Changes to a minibinder against a YCII-related domain-containing protein

The target, a YCII-related domain-containing protein: MGYKEMKEYISEGNETMLFVDGFDEALLGLVNIAGPNGSYEAALYDKDLCIGILMKRDGMTEEEAVEYFEYNIASAYVGRGTPAFARIVPIEGV

The starting binder, 71 residues long: SKRAVLRDVIGKLRAAAQRPELTDEMKQVLREAAEEAERLLASGNEDPDEWDRISDHGQRVLNMVDAYKPV

Co-folded model of the target and the binder:
Amino acid sequence: MGYKEMKEYISEGNETMLFVDGFDEALLGLVNIAGPNGSYEAALYDKDLCIGILMKRDGMTEEEAVEYFEYNIASAYVGRGTPAFARIVPIEGV
Amino acid sequence: SKRAVLRDVIGKLRAAAQRPELTDEMKQVLREAAEEAERLLASGNEDPDEWDRISDHGQRVLNMVDAYKPV
């Protein structure tokens, strides 16, 4: 299944869901979010993979990619469908 | 000037709210950001930190509507 088909599948019945253009490889799935106007589902992205994409594809240093990401990718709410960004931290410690 | 920056951001927000490909929720967020900035502009408030904060918020909203796409 390609990313376009996966996005159509996870957004079925939810016309407000938004995706980050150019970051499909960082897409993890869905997350349920409780907001001030009720709960909604949003696309869930791996933050570290997003930063890695900027570094590899756009030639950014890590510091540049983090700053770009925070200001241009994940800096404002634009309604119920605004993507969420997660840092996955292993709990096993090894 | 800070006033000129704020007017520029307002213009961009209002223009973006007319883009037919944006969702209704995105358009509403753009209009609300523009309205907040317009209220500040009309208020006589000259606090440069408040002007910077409102201009920055508007610019961040503009960035997000460019970065995000519906399916």

The site consists mainly of two target stretches, Met17 to Asp21 and Glu70 to Pro83, both largely loop. The binder meets them with its second and third helices and its C-terminal tail. All structures and binding effects here are computed, not measured in experiments. Each mutant is made from the best design so far, and its changes carry forward only if predicted binding improves.

Binder Glu25, in helix 2, lies against target Gly79 and Arg80, forming a salt bridge with Arg80 and a hydrogen bond to its backbone. Binder Val29 touches target Val78. True or false: E25W with V29A alters binding very little.

Prediction: True, and the starting design stays. Trp25 loses both polar links but touches target Thr16, Gly79 and Arg80, while Ala29 still reaches Val78. The added packing may offset the loss.

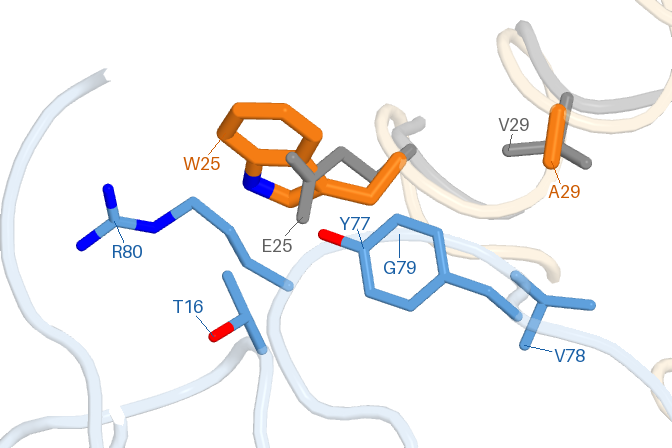
E25W and V29A, with old side chains in gray, new ones in orange, and target residues including Thr16, Val78 and Arg80 in blue. Here and below, any dashes link polar atoms that lie close in one sampled model; the discussion ignores those that don't recur across predictions.

Binder Met64, in helix 3, rests on target Asn72 through Ala76 and on Val78. Is M64F a help, a hindrance, or neither?

Prediction: A hindrance. The mutant has no reliably modelled position on the target, but a rigid ring may be harder to accommodate here than flexible methionine.

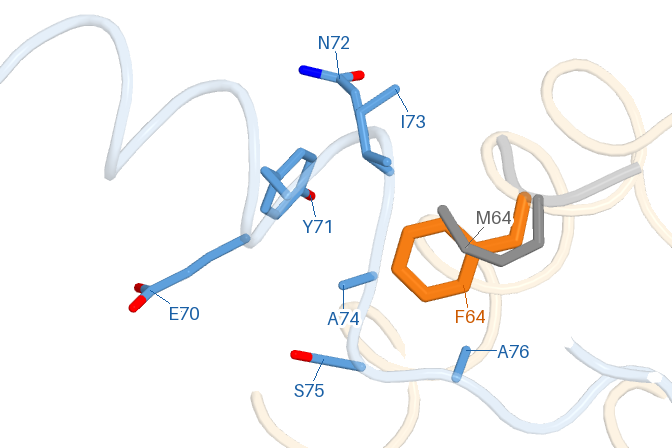
M64F beside target Glu70 through Ala76.

Binder Thr23, in a loop, has no consistent target contact. Tyr68, in the binder's tail, sits among target Leu18, Val20, Ile73, Val78 and Pro83 and hydrogen-bonds to the Ile73 backbone. Is T23F with Y68W favourable or unfavourable for binding?

Prediction: Unfavourable, with no dependable bound structure. Tryptophan may crowd this hydrophobic patch, though its effect cannot be separated from that of T23F.

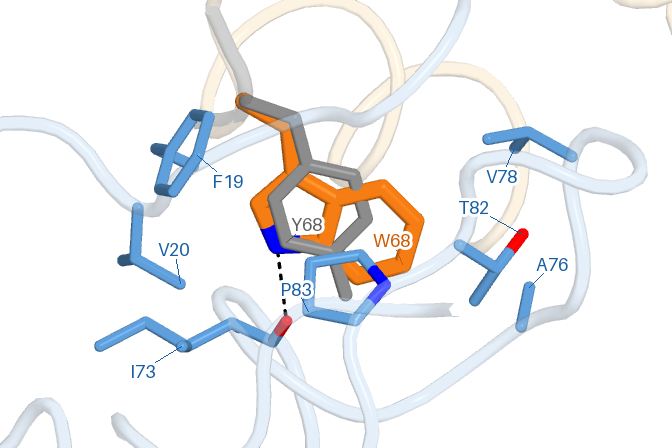
Y68W near target Val20, Ile73, Val78 and Pro83.

E25F replaces the binder's salt-bridge partner for target Arg80, and Y68H replaces its tyrosine on the hydrophobic patch. Is binding impaired?

Prediction: Yes, severely. The new contacts are uncertain. Phenylalanine cannot form a salt bridge, and histidine's polar ring may suit the patch poorly, so either change could contribute.

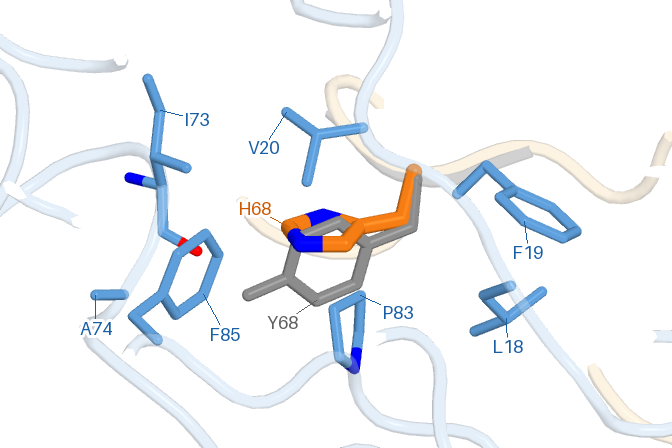
Y68H near target Leu18, Val20, Ile73 and Pro83.

Binder Arg60, in helix 3, leans on target Tyr71 and Ser75, while binder Tyr68 occupies the patch. How does R60E with Y68K alter the interaction?

Prediction: It is greatly diminished, and no trustworthy complex emerges. Burying lysine could be costly, as could bringing glutamate toward an already acidic target.

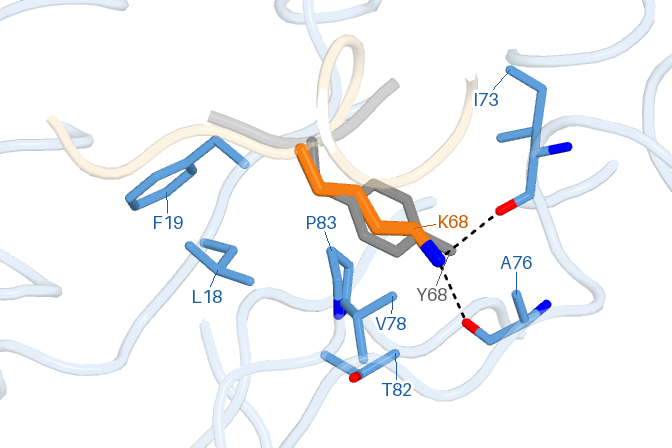
Y68K near target Leu18, Ile73, Val78 and Pro83.

Binder Val61, in helix 3, only grazes target Ala76 and Val78. How does binding shift, if at all, with V61L?

Prediction: It hardly shifts, so the change is dropped. Leu61 settles against Ala76, but binder Val65 loses contact with Val78, suggesting an even trade of hydrophobic contacts.

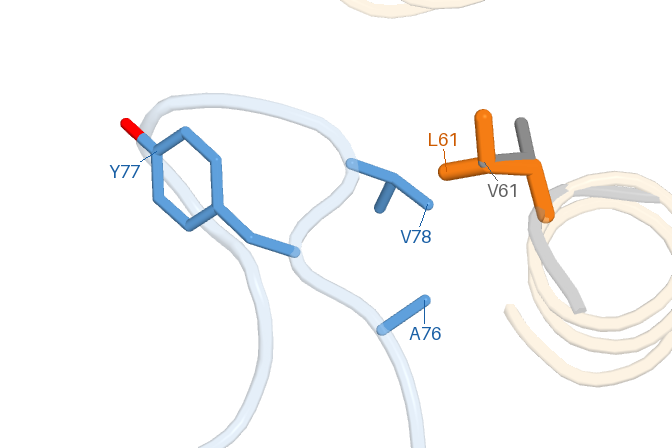
V61L beside target Ala76, Tyr77 and Val78.

Binder Ala67, ending helix 3, shares a backbone hydrogen bond with target Asp21, and binder Tyr68 bonds to the target's Ile73 backbone. True or false: A67S with Y68F makes little difference to binding.

Prediction: False; binding deteriorates. The binder's placement is unresolved. Phenylalanine keeps the ring's bulk without its hydrogen-bonding hydroxyl, and serine favours helices less than alanine does; either might matter.

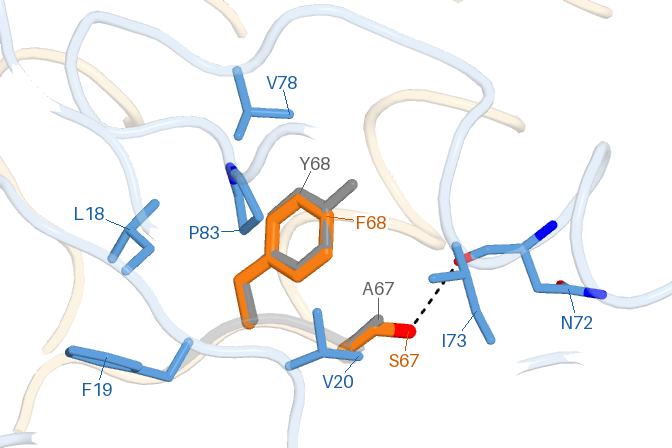
Y68F and A67S near target Leu18, Val20, Asn72 and Ile73.

E25L removes the binder's charge beside target Arg80, and R60A shortens the side chain lying on target Tyr71 and Ser75. What is your verdict: a help, a hindrance, or neither?

Prediction: A hindrance. No clear binding arrangement is found. Giving up a salt bridge and arginine's packing together may loosen the hold of both helices.

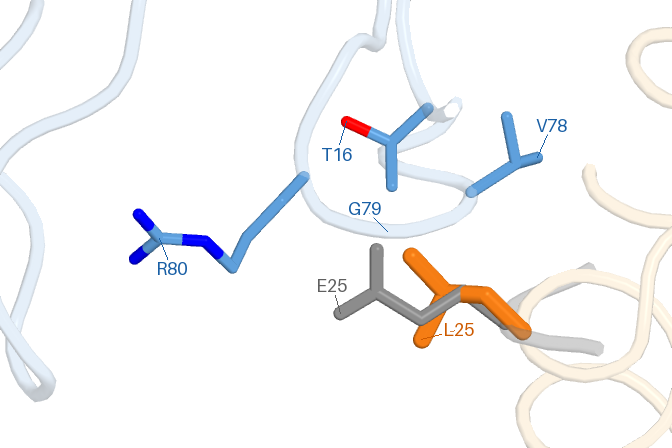
E25L near target Thr16, Val78, Gly79 and Arg80.

In the binder's tail, Tyr68 covers the hydrophobic patch and Pro70 touches target Leu18. Is Y68W with P70R favourable or unfavourable?

Prediction: Strongly unfavourable, with contacts too uncertain to describe. Both mutants containing Trp68 fare poorly, which suggests excess bulk, although neither isolates it. Losing proline may also make the tail floppier.

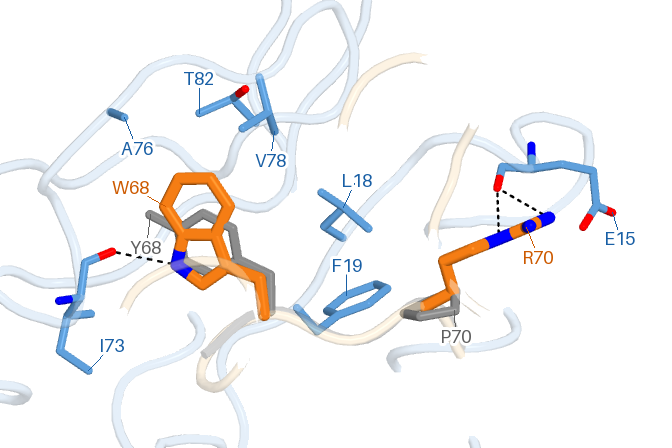
Y68W and P70R near target Glu15, Leu18, Ile73 and Val78.

Binder Asn63, in helix 3, hydrogen-bonds to target Asn72 and the Tyr71 backbone, while binder Met64 lies along Asn72 through Ala76. Is binding impaired by N63Y with M64W?

Prediction: Yes, greatly. The complex cannot be modelled with confidence. Two large rings probably obstruct the helix's approach, and asparagine's hydrogen bonds are likely lost.

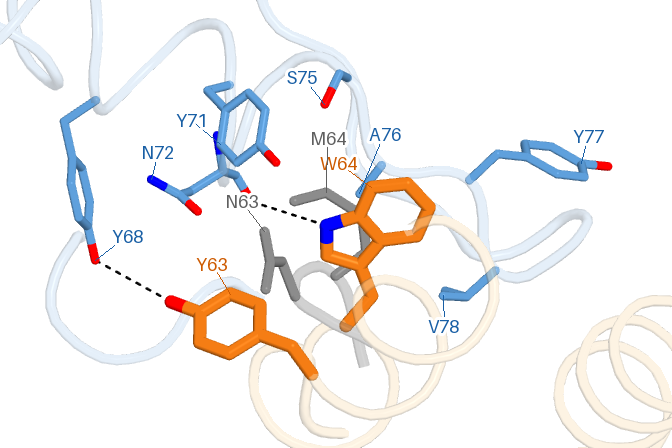
M64W and N63Y near target Tyr71, Asn72, Ser75 and Ala76.

M64I puts a branched side chain where the binder's methionine meets that same stretch, and P70K replaces its proline on target Leu18. How does this pair alter the interaction?

Prediction: It leaves it about the same, and neither change is kept. Ile64 touches target Ile73, Ala76 and Val78, Lys70 only brushes Glu15, Met17 and Leu18, and binder Val65 leaves Val78. Methionine's broad reach appears dispensable.

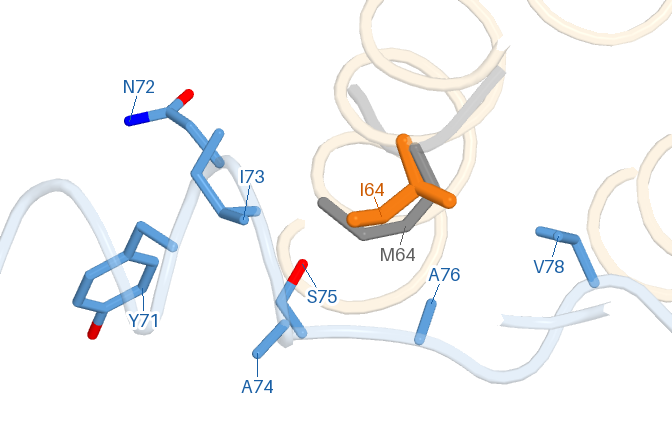
M64I beside target Tyr71 through Ala76 and Val78.

R60L removes the binder's charge next to target Tyr71 and Ser75, while Y68F removes its hydroxyl next to target Ile73. Which way does binding shift, if at all?

Prediction: Sharply downward, leaving no reliable structure to inspect. The drop exceeds that of A67S with Y68F, hinting that Arg60 is useful, though it is not changed alone.

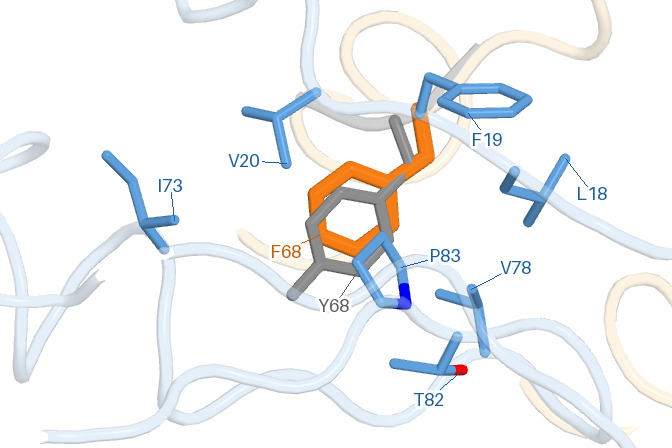
Y68F near target Leu18, Val20, Ile73 and Pro83.

Y68S puts a small polar residue in place of the binder ring that covers the patch and bonds to target Ile73. True or false: this affects binding very little.

Prediction: False; binding improves, and this mutant becomes the best design so far. Ser68 packs only against target Leu18, but helix 3 adjusts. The backbones of binder Arg60 and Met64 gain hydrogen bonds to target Ser75, and binder Asn63 packs against Asn72, while Met64 leaves Asn72, Ile73 and Ala74. Removing the ring may relieve crowding with Met64 and let the helix settle.

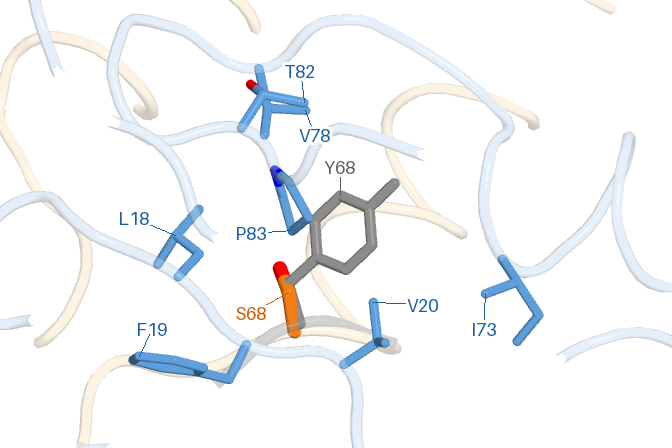
Y68S near target Leu18, Val20, Ile73 and Pro83.

In this Ser68 design, binder Glu25 still pairs with target Arg80 and touches Gly79. Is the shorter acid introduced by E25D a help, a hindrance, or neither?

Prediction: Neither, really, so Glu25 stays. Asp25 keeps the packing, hydrogen bond and salt bridge, and binder Val29 gains contact with target Tyr77. Either acid seems long enough.

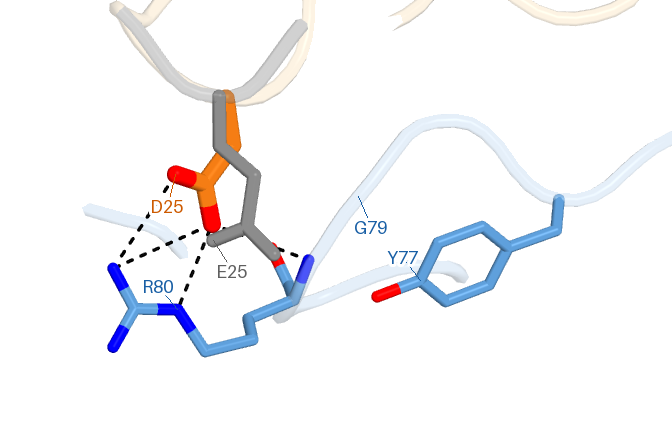
E25D beside target Tyr77, Gly79 and Arg80.

Binder Met26, in helix 2, touches target Leu18. Binder Met64 now rests on target Val78 and Pro83, with its backbone bonded to Ser75. Is M26Q with M64A favourable or unfavourable?

Prediction: Favourable, and both changes join Y68S in the best design so far. Gln26 still touches Leu18, while Ala64 keeps the Ser75 bond and sits against Ala76. Binder Ser68 loses its packing with Leu18. Small, helix-favouring alanine may fit this close approach better, but the credit cannot be divided between the changes.

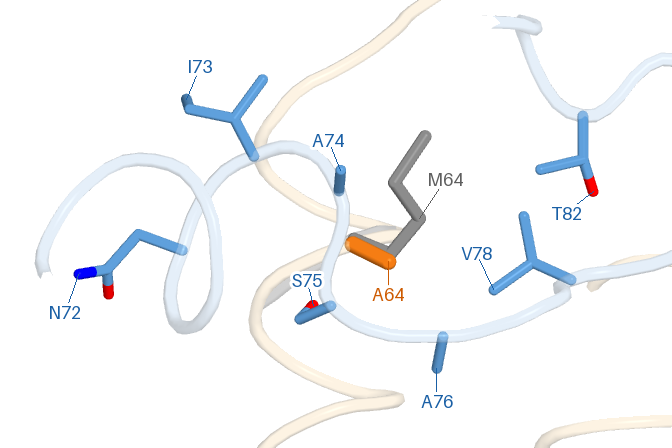
M64A beside target Asn72 through Ala76 and Val78.

Binder Asp66, in helix 3, makes only glancing contact with target Asp21. Lys69, in the binder's tail, lies against Asp21, forms a salt bridge with it, and shares a backbone hydrogen bond with target Phe19. Does D66H with K69E impair binding?

Prediction: Yes, so both are discarded. His66 has no lasting contact. Glu69 keeps the backbone bond but places a negative charge near Asp21, and swapping attraction for repulsion is the likely cost.

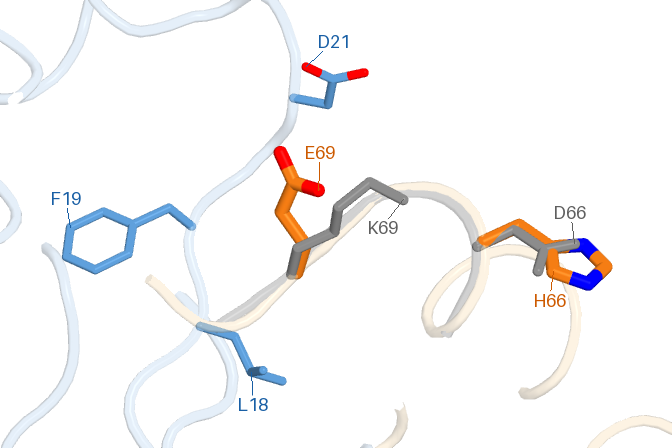
K69E and D66H near target Leu18, Phe19 and Asp21.

Binder Trp51, in helix 3, makes no regular contact with the target, and binder Ser68 now merely skims target Leu18 through Asp21 and Pro83. How does W51F with S68Y alter the interaction?

Prediction: It is enhanced, and both changes are kept. Tyr68 regains target Leu18, Val20, Ile73, Val78 and Pro83, along with the bond to the Ile73 backbone, although binder Ala67 loses contact with Ile73. Phe51 stays off the interface, so contacts explain no contribution it may make. Plausibly, Ala64 leaves room for the ring and a well-seated helix together.

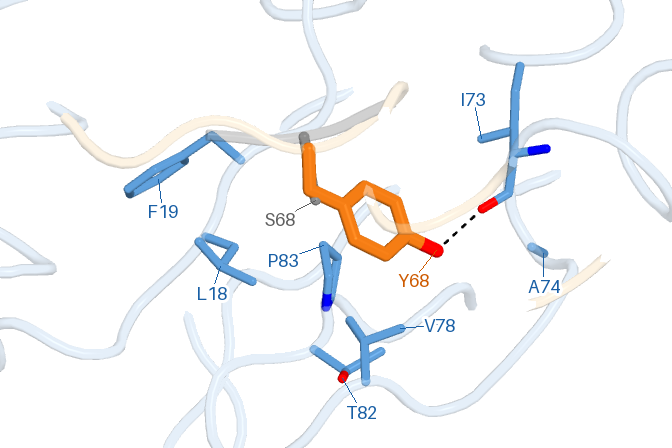
S68Y near target Leu18, Ile73, Val78 and Pro83.

This mutant is the best overall. It differs from the start by M26Q, W51F and M64A, and is predicted to bind far better, with a confidently modelled interface.

Its sequence: SKRAVLRDVIGKLRAAAQRPELTDEQKQVLREAAEEAERLLASGNEDPDEFDRISDHGQRVLNAVDAYKPV

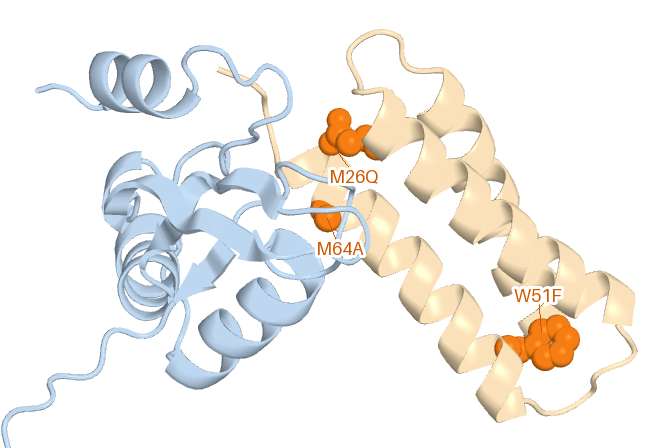
The final complex, with the target in pale blue, the binder in pale orange, and side chains that differ from the start as orange spheres.

Against this target, the predictions favour a binder with Tyr68 on the hydrophobic patch, bonded to the target's Ile73 backbone, together with a small residue such as Ala64 against target Ala76. These positions appear coupled: serine beats tyrosine in the starting design, yet tyrosine returns in an improved mutant once Gln26 and Ala64 are present.

Around them, the favoured design uses Arg60 and Asn63 to hydrogen-bond with target Glu70, Tyr71, Asn72 and Ser75. The backbones of binder Ala67 and Lys69 pair with target Asp21 and Phe19. Binder Gln26 and valines 29, 61 and 65 cover target Leu18, Ala76 and Val78, while binder Val71 reaches target Lys7, Glu8 and Phe19. Either acid at binder position 25 suits target Arg80, though that salt bridge seems replaceable.

The predictions argue against aromatic residues at binder position 64. Less certainly, because the evidence comes from paired changes, they also discourage removing Arg60, putting an acid at 69, or using tryptophan, histidine, lysine or phenylalanine at 68 alongside Met64.